Student: What are the starting sequences, and how does the design sit?

The target, a bacterial DRTGG domain-containing protein: MKIKEIAELVEGEIVGAPCDDSYEVVKAFSSDLMSDVLRFSMDETVLITGLCNNQTMRTAEMADLRVVLIGRDKQPDEEMLELAEDSDITIIKSKYSIFKLSGILYDAGIKPLY

The starting antibody Fv: VH: EVQLQQSGPELVQPGASVKISCKTSGYTFTNFSMHWVKQSHGKSLEWIGGIFLIIDKTSYKQSFKDKATLTVDKSSSTAYMELNSLTSEDSAVYYCATNLFIYWGQGTLVTVSA VL: DILLTQSPAILSVSPGERVSFSCRASQSVYIYLHWFQQRINGSPRLLIEYATDLASGIPSRFSGSGSGTDFTLTINSVESEDIADYYCQQFYALRATFGSGTKLEIK

Computed backbone of the complex, before any changes:
């Protein structure tokens, strides 16, 4: 699923790094535990999280993530957006809870990471 | 435990319309998509469209966009498909299926008599 | 529109043989390829999801492989209950496509 298609489905806004129109999201992982993010290969995976801070972006960079979906109507601050841009990470922000975001992507056919 | 019970066989005249029902039980109807599939005798399965209830969106295969209308009654946990302007080419078995096509109805035979 | 071409149209094998079903997509579908079984007078039954993942309650003699455009369903040792039609299906971005189907016959 393309980044812009996911944003449309979740009524989200794209911020951070410019959207890569060629990037394909195949899998999704939902967690607020950043150590779990580092335990798995995140190739072609969107991280769904409620954590909206600089550590989220540092973890995403370490995991080689390209797309982070932030729920609960959280707004990245200026520093977080700079970290995302520097690391080539696109952020989708959405009003929905982590559980609803997960349900939407699952019902649309996105594979659970595990 | 999950059940999809479709309405009975239909014998109809060319040019008429038919409305097929799919009554569901054993899961939360509004959390998951409902899909409709056509199978002509001795032929492959054809996806007609789906209602994605979690986001209130309907998607159709382009060839069925003017042929089929998908609706739901949330209060009775029932999905409907209406086929209009029937021809002999619409004679088929029609299935309803849940999200990811995990559970299927028993099928509804529609016969358009010449 | 994505086309799914299954080959051959008919497979005829003896009980206990290994059999493979081919599905080819007109463009990459990544891992969004699923396999279904349909016995005579029955509804379709999910066998394999996401190209390789065995669905709940499906016997381990069934397996799937491939990604992108070329996919294979395999039955390691065919049983008489496996007489059916087999379909590949793509479901991606709210849209689905089914393959042309392969009929399995037992000699």
């Amino acid at each position: 699923m393309k980044i812009k298609e996911i944003a449309e489905l979740v009524e989200g806004e794209i911020v951070g790094a410019p959207c890569d129109d060629s990037y394909e999201v195949v899998k999704a992982f939902s967690s607020d535990l950043m150590s779990d993010v580092l335990r798995f290969s995140m190739d072609e995976t969107v991280l769904i999280t409620g954590l909206c801070n600089n550590q989220t972006m540092r973890t995403a960079e370490m995991a080689d993530l390209r797309v982070v979906l932030i729920g609960r109507d959280k707004q990245p601050d200026e520093e977080m957006l700079e970290l995302a841009e520097d690391s080539d990470i696109t952020i989708i922000k959405s009003k929905y809870s982590i559980f609803k975001l997960s349900g939407i992507l699952y019902d649309a056919g996105i594979k659970p990471l595990y | 435990e999950v059940q999809l019970q479709q309405s009975g066989p239909e014998l109809v005249q060319p040019g008429a319309s038919v409305k097929i029902s799919c009554k569901t039980s054993g899961y939360t109807f509004t959390n998951f998509s409902m899909h409709w599939v056509k199978q002509s005798h001795g032929k492959s399965l054809e996806w007609i469209g789906g209602i994605f209830l979690i986001i209130d969106k309907t998607s159709y295969k382009q060839s069925f966009k003017d042929k089929a209308t998908l609706t739901v009654d949330k209060s009775s946990s029932t999905a409907y498909m209406e086929l209009n302007s029937l021809t002999s080419e619409d004679s088929a078995v029609y299935y309803c299926a849940t999200n990811l096509f995990i559970y299927w109805g028993q099928g509804t035979l529609v016969t358009v008599s010449a | 529109d994505i086309l799914l071409t299954q080959s051959p149209a008919i497979l005829s094998v003896s009980p206990g043989e290994r059999v493979s079903f081919s599905c080819r997509a007109s463009q990459s579908v990544y891992i969004y390829l699923h396999w279904f079984q349909q016995r005579i007078n029955g509804s379709p039954r999910l066998l394999i999801e996401y190209a390789t993942d065995l669905a709940s309650g499906i016997p381990s003699r069934f397996s799937g492989s491939g990604s992108g455009t070329d996919f294979t369903l395999t039955i390691n040792s065919v049983e008489s209950e496996d007489i059916a039609d087999y379909y590949c299906q793509q479901f991606y971005a709210l849209r689905a496509t089914f393959g042309s189907g392969t009929k399995l016959e037992i000699k």

Tutor: Structures and mutation effects here all come from computer prediction, not measurement. Numbering runs sequentially along each chain. I label antibody residues heavy or light; unlabelled residues are the target's.

The heavy chain lies against a target helix. Heavy Ile54 and Ile55 meet Ile104, heavy Leu100 touches Tyr106, and heavy Ser33 hydrogen-bonds to Asp107. The light chain covers neighboring loops, with light Tyr30, Ile31 and Tyr32 around Val26. Light Tyr50 and Asp53 flank Lys111, and light Tyr92 bonds to Glu24.

Student: Consider heavy L100V. Does it raise, lower or preserve binding?

Tutor: It raises predicted binding and becomes the baseline. The shorter heavy Val100 still rests on Tyr106, which gains contact with heavy Phe32 and a hydrogen bond from heavy Asn99. A few light-chain contacts disappear, but the smaller side chain may let its neighbors settle closer to the helix.

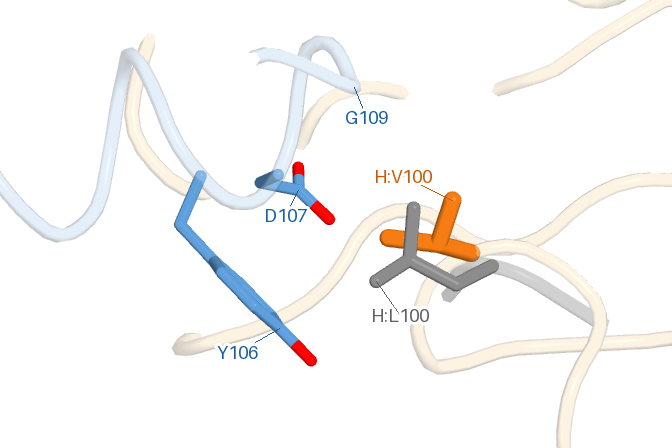
Heavy L100V near target Tyr106 and Asp107, with the old side chain gray, the new one orange and target residues blue. These views use one predicted model apiece and draw its polar contacts as dashes; some don't hold up in repeat predictions, and the text doesn't count them.

Student: Is the binder improved by heavy I54L with light Y32F?

Tutor: It appears so in the prediction, and both carry forward. Heavy Leu54 keeps Gly103 and Ile104 but leaves Asp107. Light Phe32 gives up backbone hydrogen bonds to Met1 and Val25, yet still covers Val26, Gly109 and Ile110. That nonpolar patch may need only the ring, though neither mutation can be credited alone.

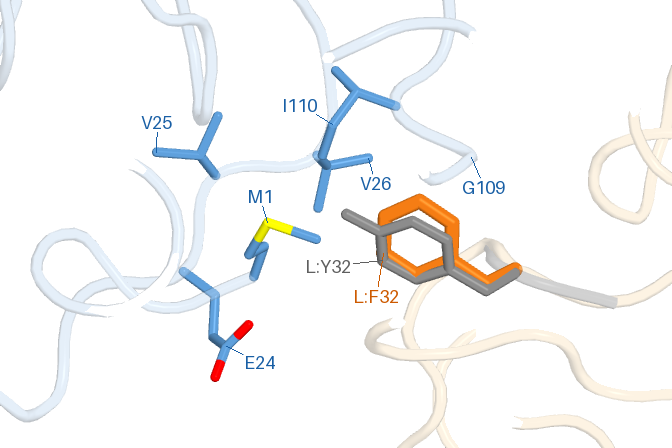
Light Y32F beside target Met1, Val25, Val26, Gly109 and Ile110.

Student: Could heavy F32Y with heavy F52L cost some grip?

Tutor: Yes, the predicted grip loosens, so the baseline stays. Heavy Tyr32 meets Tyr106 as the phenylalanine does. Heavy Leu52 still only grazes Asp107, and now Leu9 too. These similar contacts don't explain the loss.

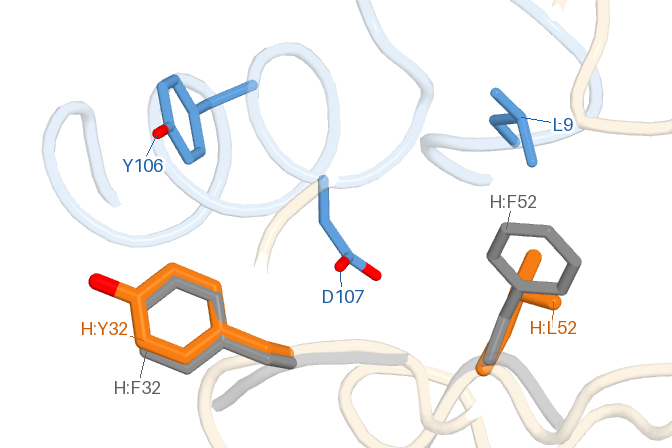
Heavy F32Y and F52L near target Leu9, Tyr106 and Asp107.

Student: Does heavy F52L with light I31E outperform the baseline?

Tutor: No, it is predicted to underperform badly, with no reliable docking arrangement. Heavy Phe52 has little direct contact to lose, whereas light Ile31 lies against Val26 and Lys111. Glutamate might pair with the lysine, but a charge against valine is plausibly costly. The heavy mutation may contribute too.

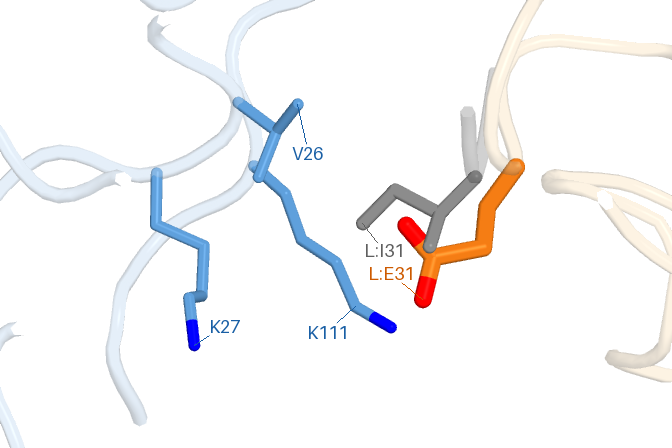
Light I31E near target Val26, Lys27 and Lys111.

Student: Tell me if heavy F52H alone compromises binding.

Tutor: Yes, predicted binding is compromised. Both rings merely brush Asp107, so the contacts offer no explanation. Since the leucine variants also fare worse, phenylalanine may help support the surrounding loop.

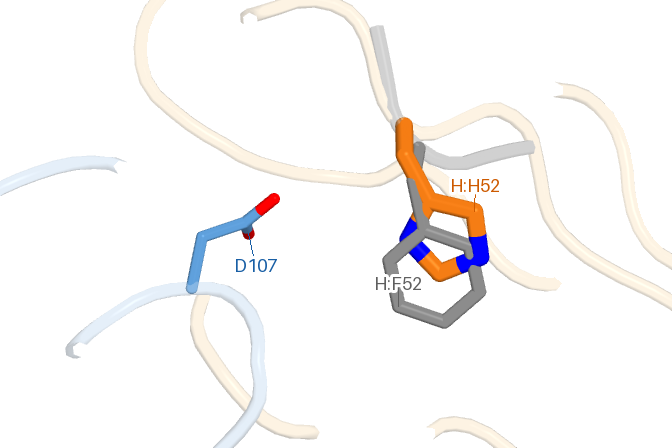
Heavy F52H beside target Asp107.

Student: Does heavy I55V with light Y50N weaken or strengthen the grip?

Tutor: It weakens the predicted grip greatly, and the model finds no convincing placement. In the baseline, heavy Ile55 reaches Ile104, while light Tyr50 lies along Gly109 and Lys111 and bonds to the Gly109 backbone. Both replacements are shorter, so they probably remove packing from both chains at once.

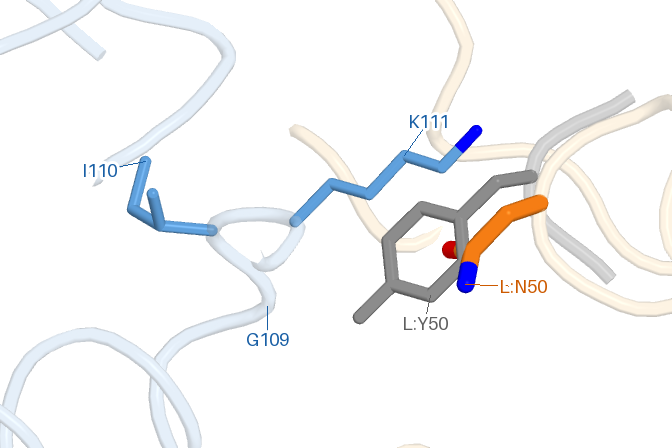
Light Y50N, laid onto the earlier design's pose, near target Gly109, Ile110 and Lys111.

Student: What does heavy L54P with light Y92Q do to binding?

Tutor: It lowers predicted binding sharply. Heavy Pro54 gains a backbone hydrogen bond to Lys100 and touches Asp107, but abandons Gly103 and Ile104. Light Gln92 loses Glu24 and only skims Ala108. Heavy Asn99 and Val100 also let go of Tyr106, suggesting that the fit along the helix is disturbed.

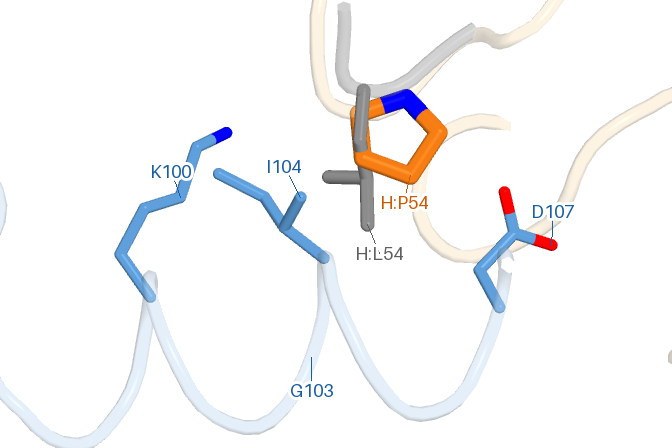
Heavy L54P near target Lys100, Gly103, Ile104 and Asp107.

Student: Do heavy F52H and N99V with light Y30K and D53W improve the binder?

Tutor: It appears not; predicted binding is far worse, with no dependable pose. The mutations remove heavy Asn99's hydrogen bond to Tyr106, light Tyr30's ring from Glu24 and Val26, and light Asp53's salt bridge to Lys111. Heavy His52 is already unfavorable alone, but the other effects can't be separated.

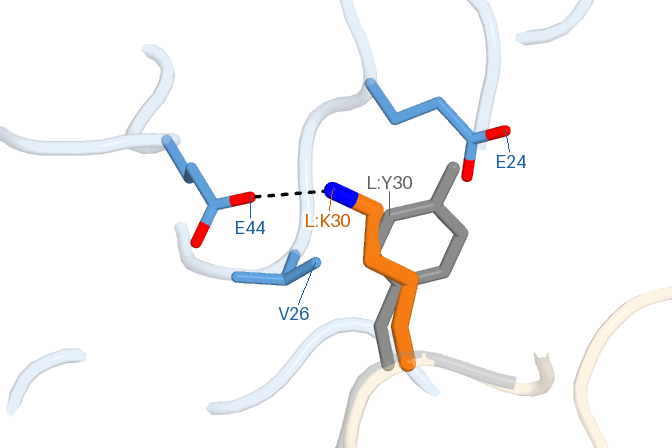
Light Y30K near target Glu24, Val26 and Glu44.

Student: Could heavy L54Y and I102Y with light I31V and F32M loosen the grip?

Tutor: Yes, the predicted grip loosens drastically, and no trustworthy complex emerges. Tyrosine may crowd the spot where heavy Leu54 meets Gly103 and Ile104, while heavy Ile102 only brushes Tyr106. Light Val31 and Met32 may cover Val26 less well than isoleucine and phenylalanine. Any of these could be responsible.

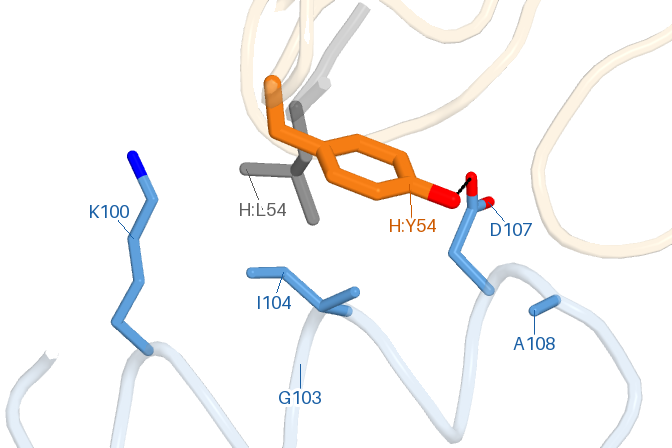
Heavy L54Y beside target Lys100, Gly103, Ile104 and Asp107.

Student: Does the variant with heavy N31M and I102H plus light Y30K and Y92S beat the baseline?

Tutor: Yes, it is predicted to outperform it, and all four carry forward. Heavy position 31 goes from grazing Asp107 to nonpolar contact with Phe99, while heavy His102 remains marginal at Tyr106. Light Lys30 keeps Glu24 and Val26 and adds a salt bridge to Glu44, suiting that acidic edge.

Light Ser92 surrenders Glu24, but its neighbor light Ala93 gains a backbone-to-backbone hydrogen bond with Ala108. Light Tyr50 loses its Gly109 bond. The credit belongs to the set, though light Lys30 evidently isn't harmful in every combination.

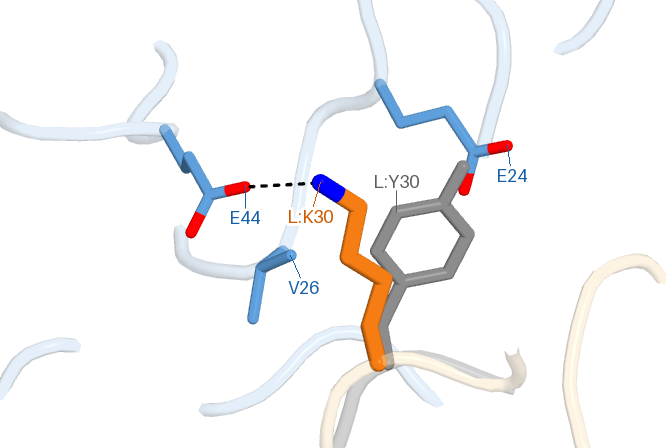
Light Y30K with target Glu24, Val26 and Glu44.

Student: Is binding compromised by heavy F32L with heavy S33V?

Tutor: Yes, severely, in the prediction. Heavy Ser33 bonds to Asp107 through both backbone and side chain; valine, lacking a hydroxyl, merely rests against it. Heavy Leu32 loses Tyr106, as do heavy Asn99 and Val100. Two neighboring anchors seem to fail together, despite small light-chain gains.

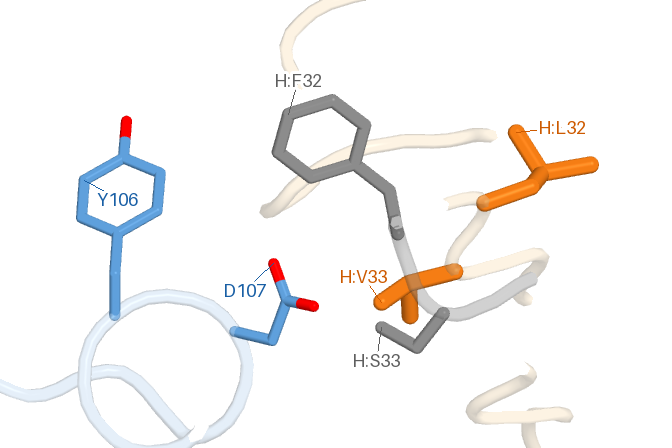
Heavy S33V and F32L beside target Tyr106 and Asp107.

Student: Does heavy N99V with light F91Y weaken or strengthen the grip?

Tutor: It strengthens the predicted grip, giving a new baseline. Light Tyr91 keeps Ala108 and Gly109 and adds packing and a hydrogen bond to Asp107's backbone, a natural partner for its new hydroxyl. Heavy Leu54 gains a backbone bond to Lys100. Heavy Val99 loses the Tyr106 bond, which therefore seems dispensable here. The tyrosine is the more obvious explanation, but isn't tested alone.

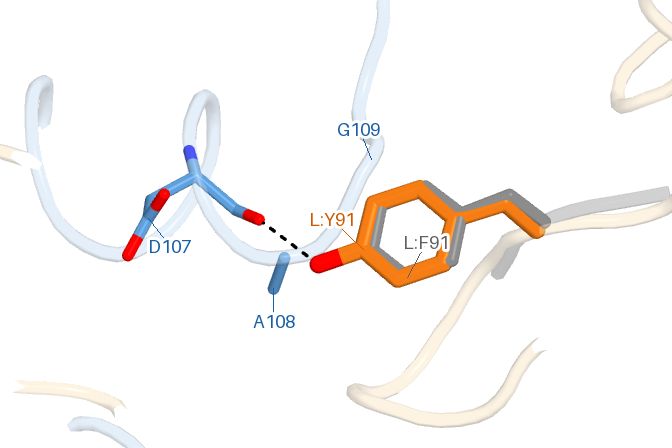
Light F91Y beside target Asp107, Ala108 and Gly109.

Student: Consider light K30R, F32Y, Y50F and A93L together. Does binding rise, fall or hold?

Tutor: Predicted binding falls. Light Arg30 forms salt bridges to both Glu24 and Glu44 but leaves Val26. Light Tyr32 bonds to the Val25 backbone but loses Val26, Gly109 and Ile110. Light Phe50 cannot keep the tyrosine's hydrogen bond, which in this baseline goes to Ile110's backbone, and light Leu93 adds contact with Glu5. The new polar interactions apparently don't repay what is lost.

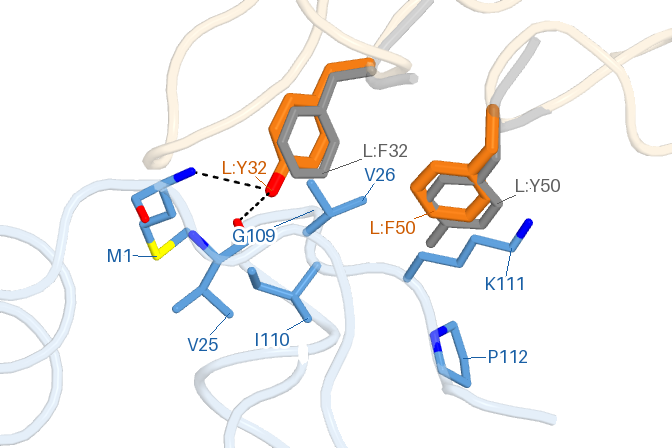
Light F32Y and Y50F near target Val25, Val26, Gly109, Ile110 and Lys111.

Student: Is the binder improved by heavy T30D with light T52S?

Tutor: It appears not; predicted binding hardly changes, so the baseline stays. Neither position holds a steady target contact before or after. Light Ile31 slips off Lys111 without evident cost.

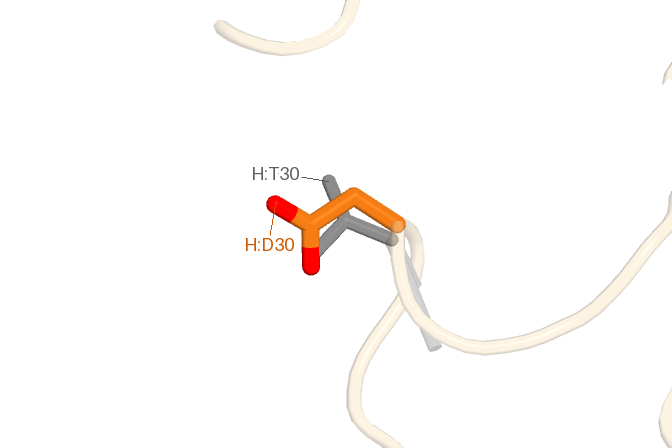
Heavy T30D, with no target residue close enough to draw.

Student: Could heavy M34V with heavy L53P cost any grip?

Tutor: No, the predicted grip stays about the same, and neither is kept. Both positions lack steady contact either way. Nearby, heavy Leu54 trades its Lys100 bond and Gly103 contact for packing on Lys100, while heavy Lys57 reaches Leu9 and heavy Val100 reaches Asp107. These shifts seem to balance.

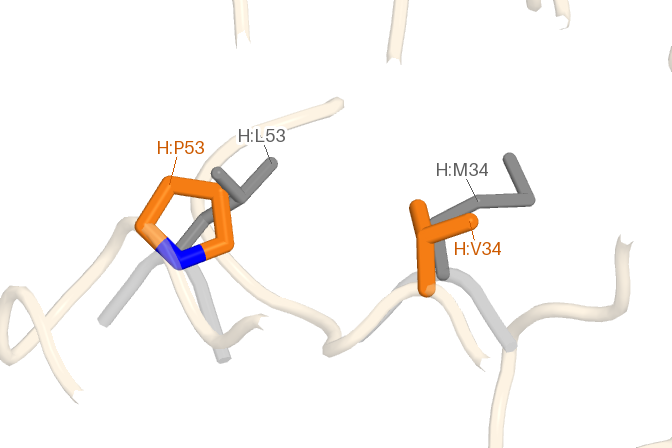
Heavy M34V and L53P, with no target residue close enough to draw.

Student: Does heavy H102K with light I31L outperform the baseline?

Tutor: No, predicted performance is on par, so the baseline stands. Heavy Lys102 turns a glancing contact with Tyr106 into a hydrogen bond. Light Leu31 keeps Val26 but loses Lys111. The effects may cancel, or both may be small.

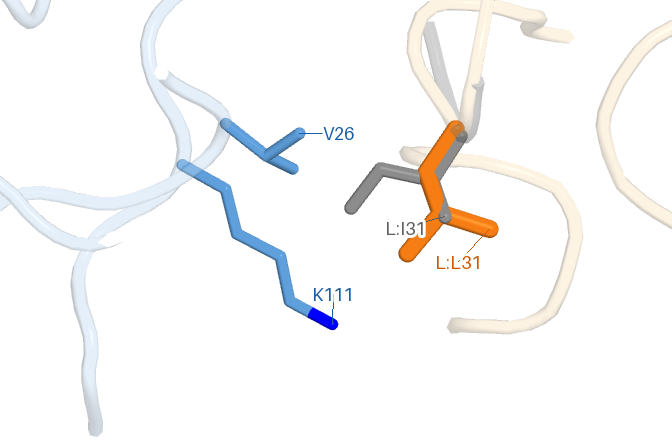
Light I31L near target Val26 and Lys111.

Student: Tell me whether heavy T30D with light R95T compromises binding.

Tutor: No, predicted binding is intact, but no better. Neither the old nor the new residues engage the target steadily, which probably explains why the charge changes matter so little.

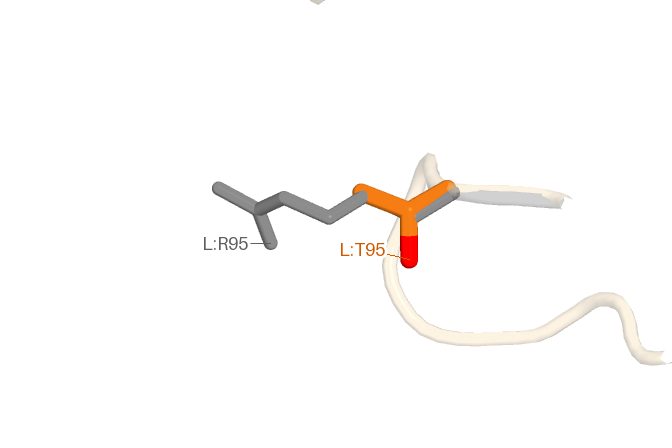
Light R95T, with no target residue close enough to draw.

Student: Which design comes out best overall?

Tutor: The baseline carrying heavy N31M, I54L, N99V, L100V and I102H with light Y30K, Y32F, F91Y and Y92S. Its modelled interface is confident, and it is predicted to bind far better than the start.

Its sequence: VH: EVQLQQSGPELVQPGASVKISCKTSGYTFTMFSMHWVKQSHGKSLEWIGGIFLLIDKTSYKQSFKDKATLTVDKSSSTAYMELNSLTSEDSAVYYCATVVFHYWGQGTLVTVSA VL: DILLTQSPAILSVSPGERVSFSCRASQSVKIFLHWFQQRINGSPRLLIEYATDLASGIPSRFSGSGSGTDFTLTINSVESEDIADYYCQQYSALRATFGSGTKLEIK

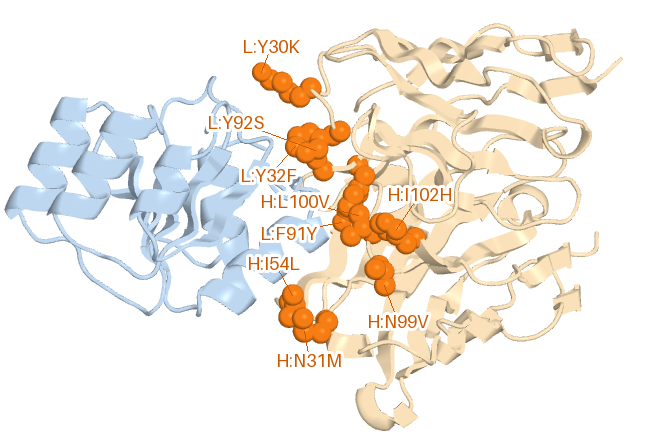
The final complex, with the target pale blue, the binder pale orange and side chains that differ from the start as orange spheres.

Student: So what does this target want from a binder?

Tutor: Along the helix, the predictions favor nonpolar packing: heavy Met31 on Phe99, heavy Leu54 and Ile55 on Ile104, and heavy Phe32 and a compact Val100 on Tyr106. Asp107 suits hydrogen-bonding partners, namely heavy Ser33 and light Tyr91. Heavy position 52 prefers phenylalanine despite scant contact.

Across the loops, they favor light Phe32 and an isoleucine or leucine at light 31 over Val26, with light Tyr50 along Ile110 to Pro112. Complementary charges sit at the edges, light Lys30 against Glu44 and light Asp53 against Lys111.

They disfavor variants that put charge at light 31, put proline or tyrosine at heavy 54, shrink heavy 55 and light 50, or strip heavy 33's hydroxyl, though all these come from combined mutations. Above all, they argue against giving up the packing on Val26 and Tyr106 for an extra polar bond.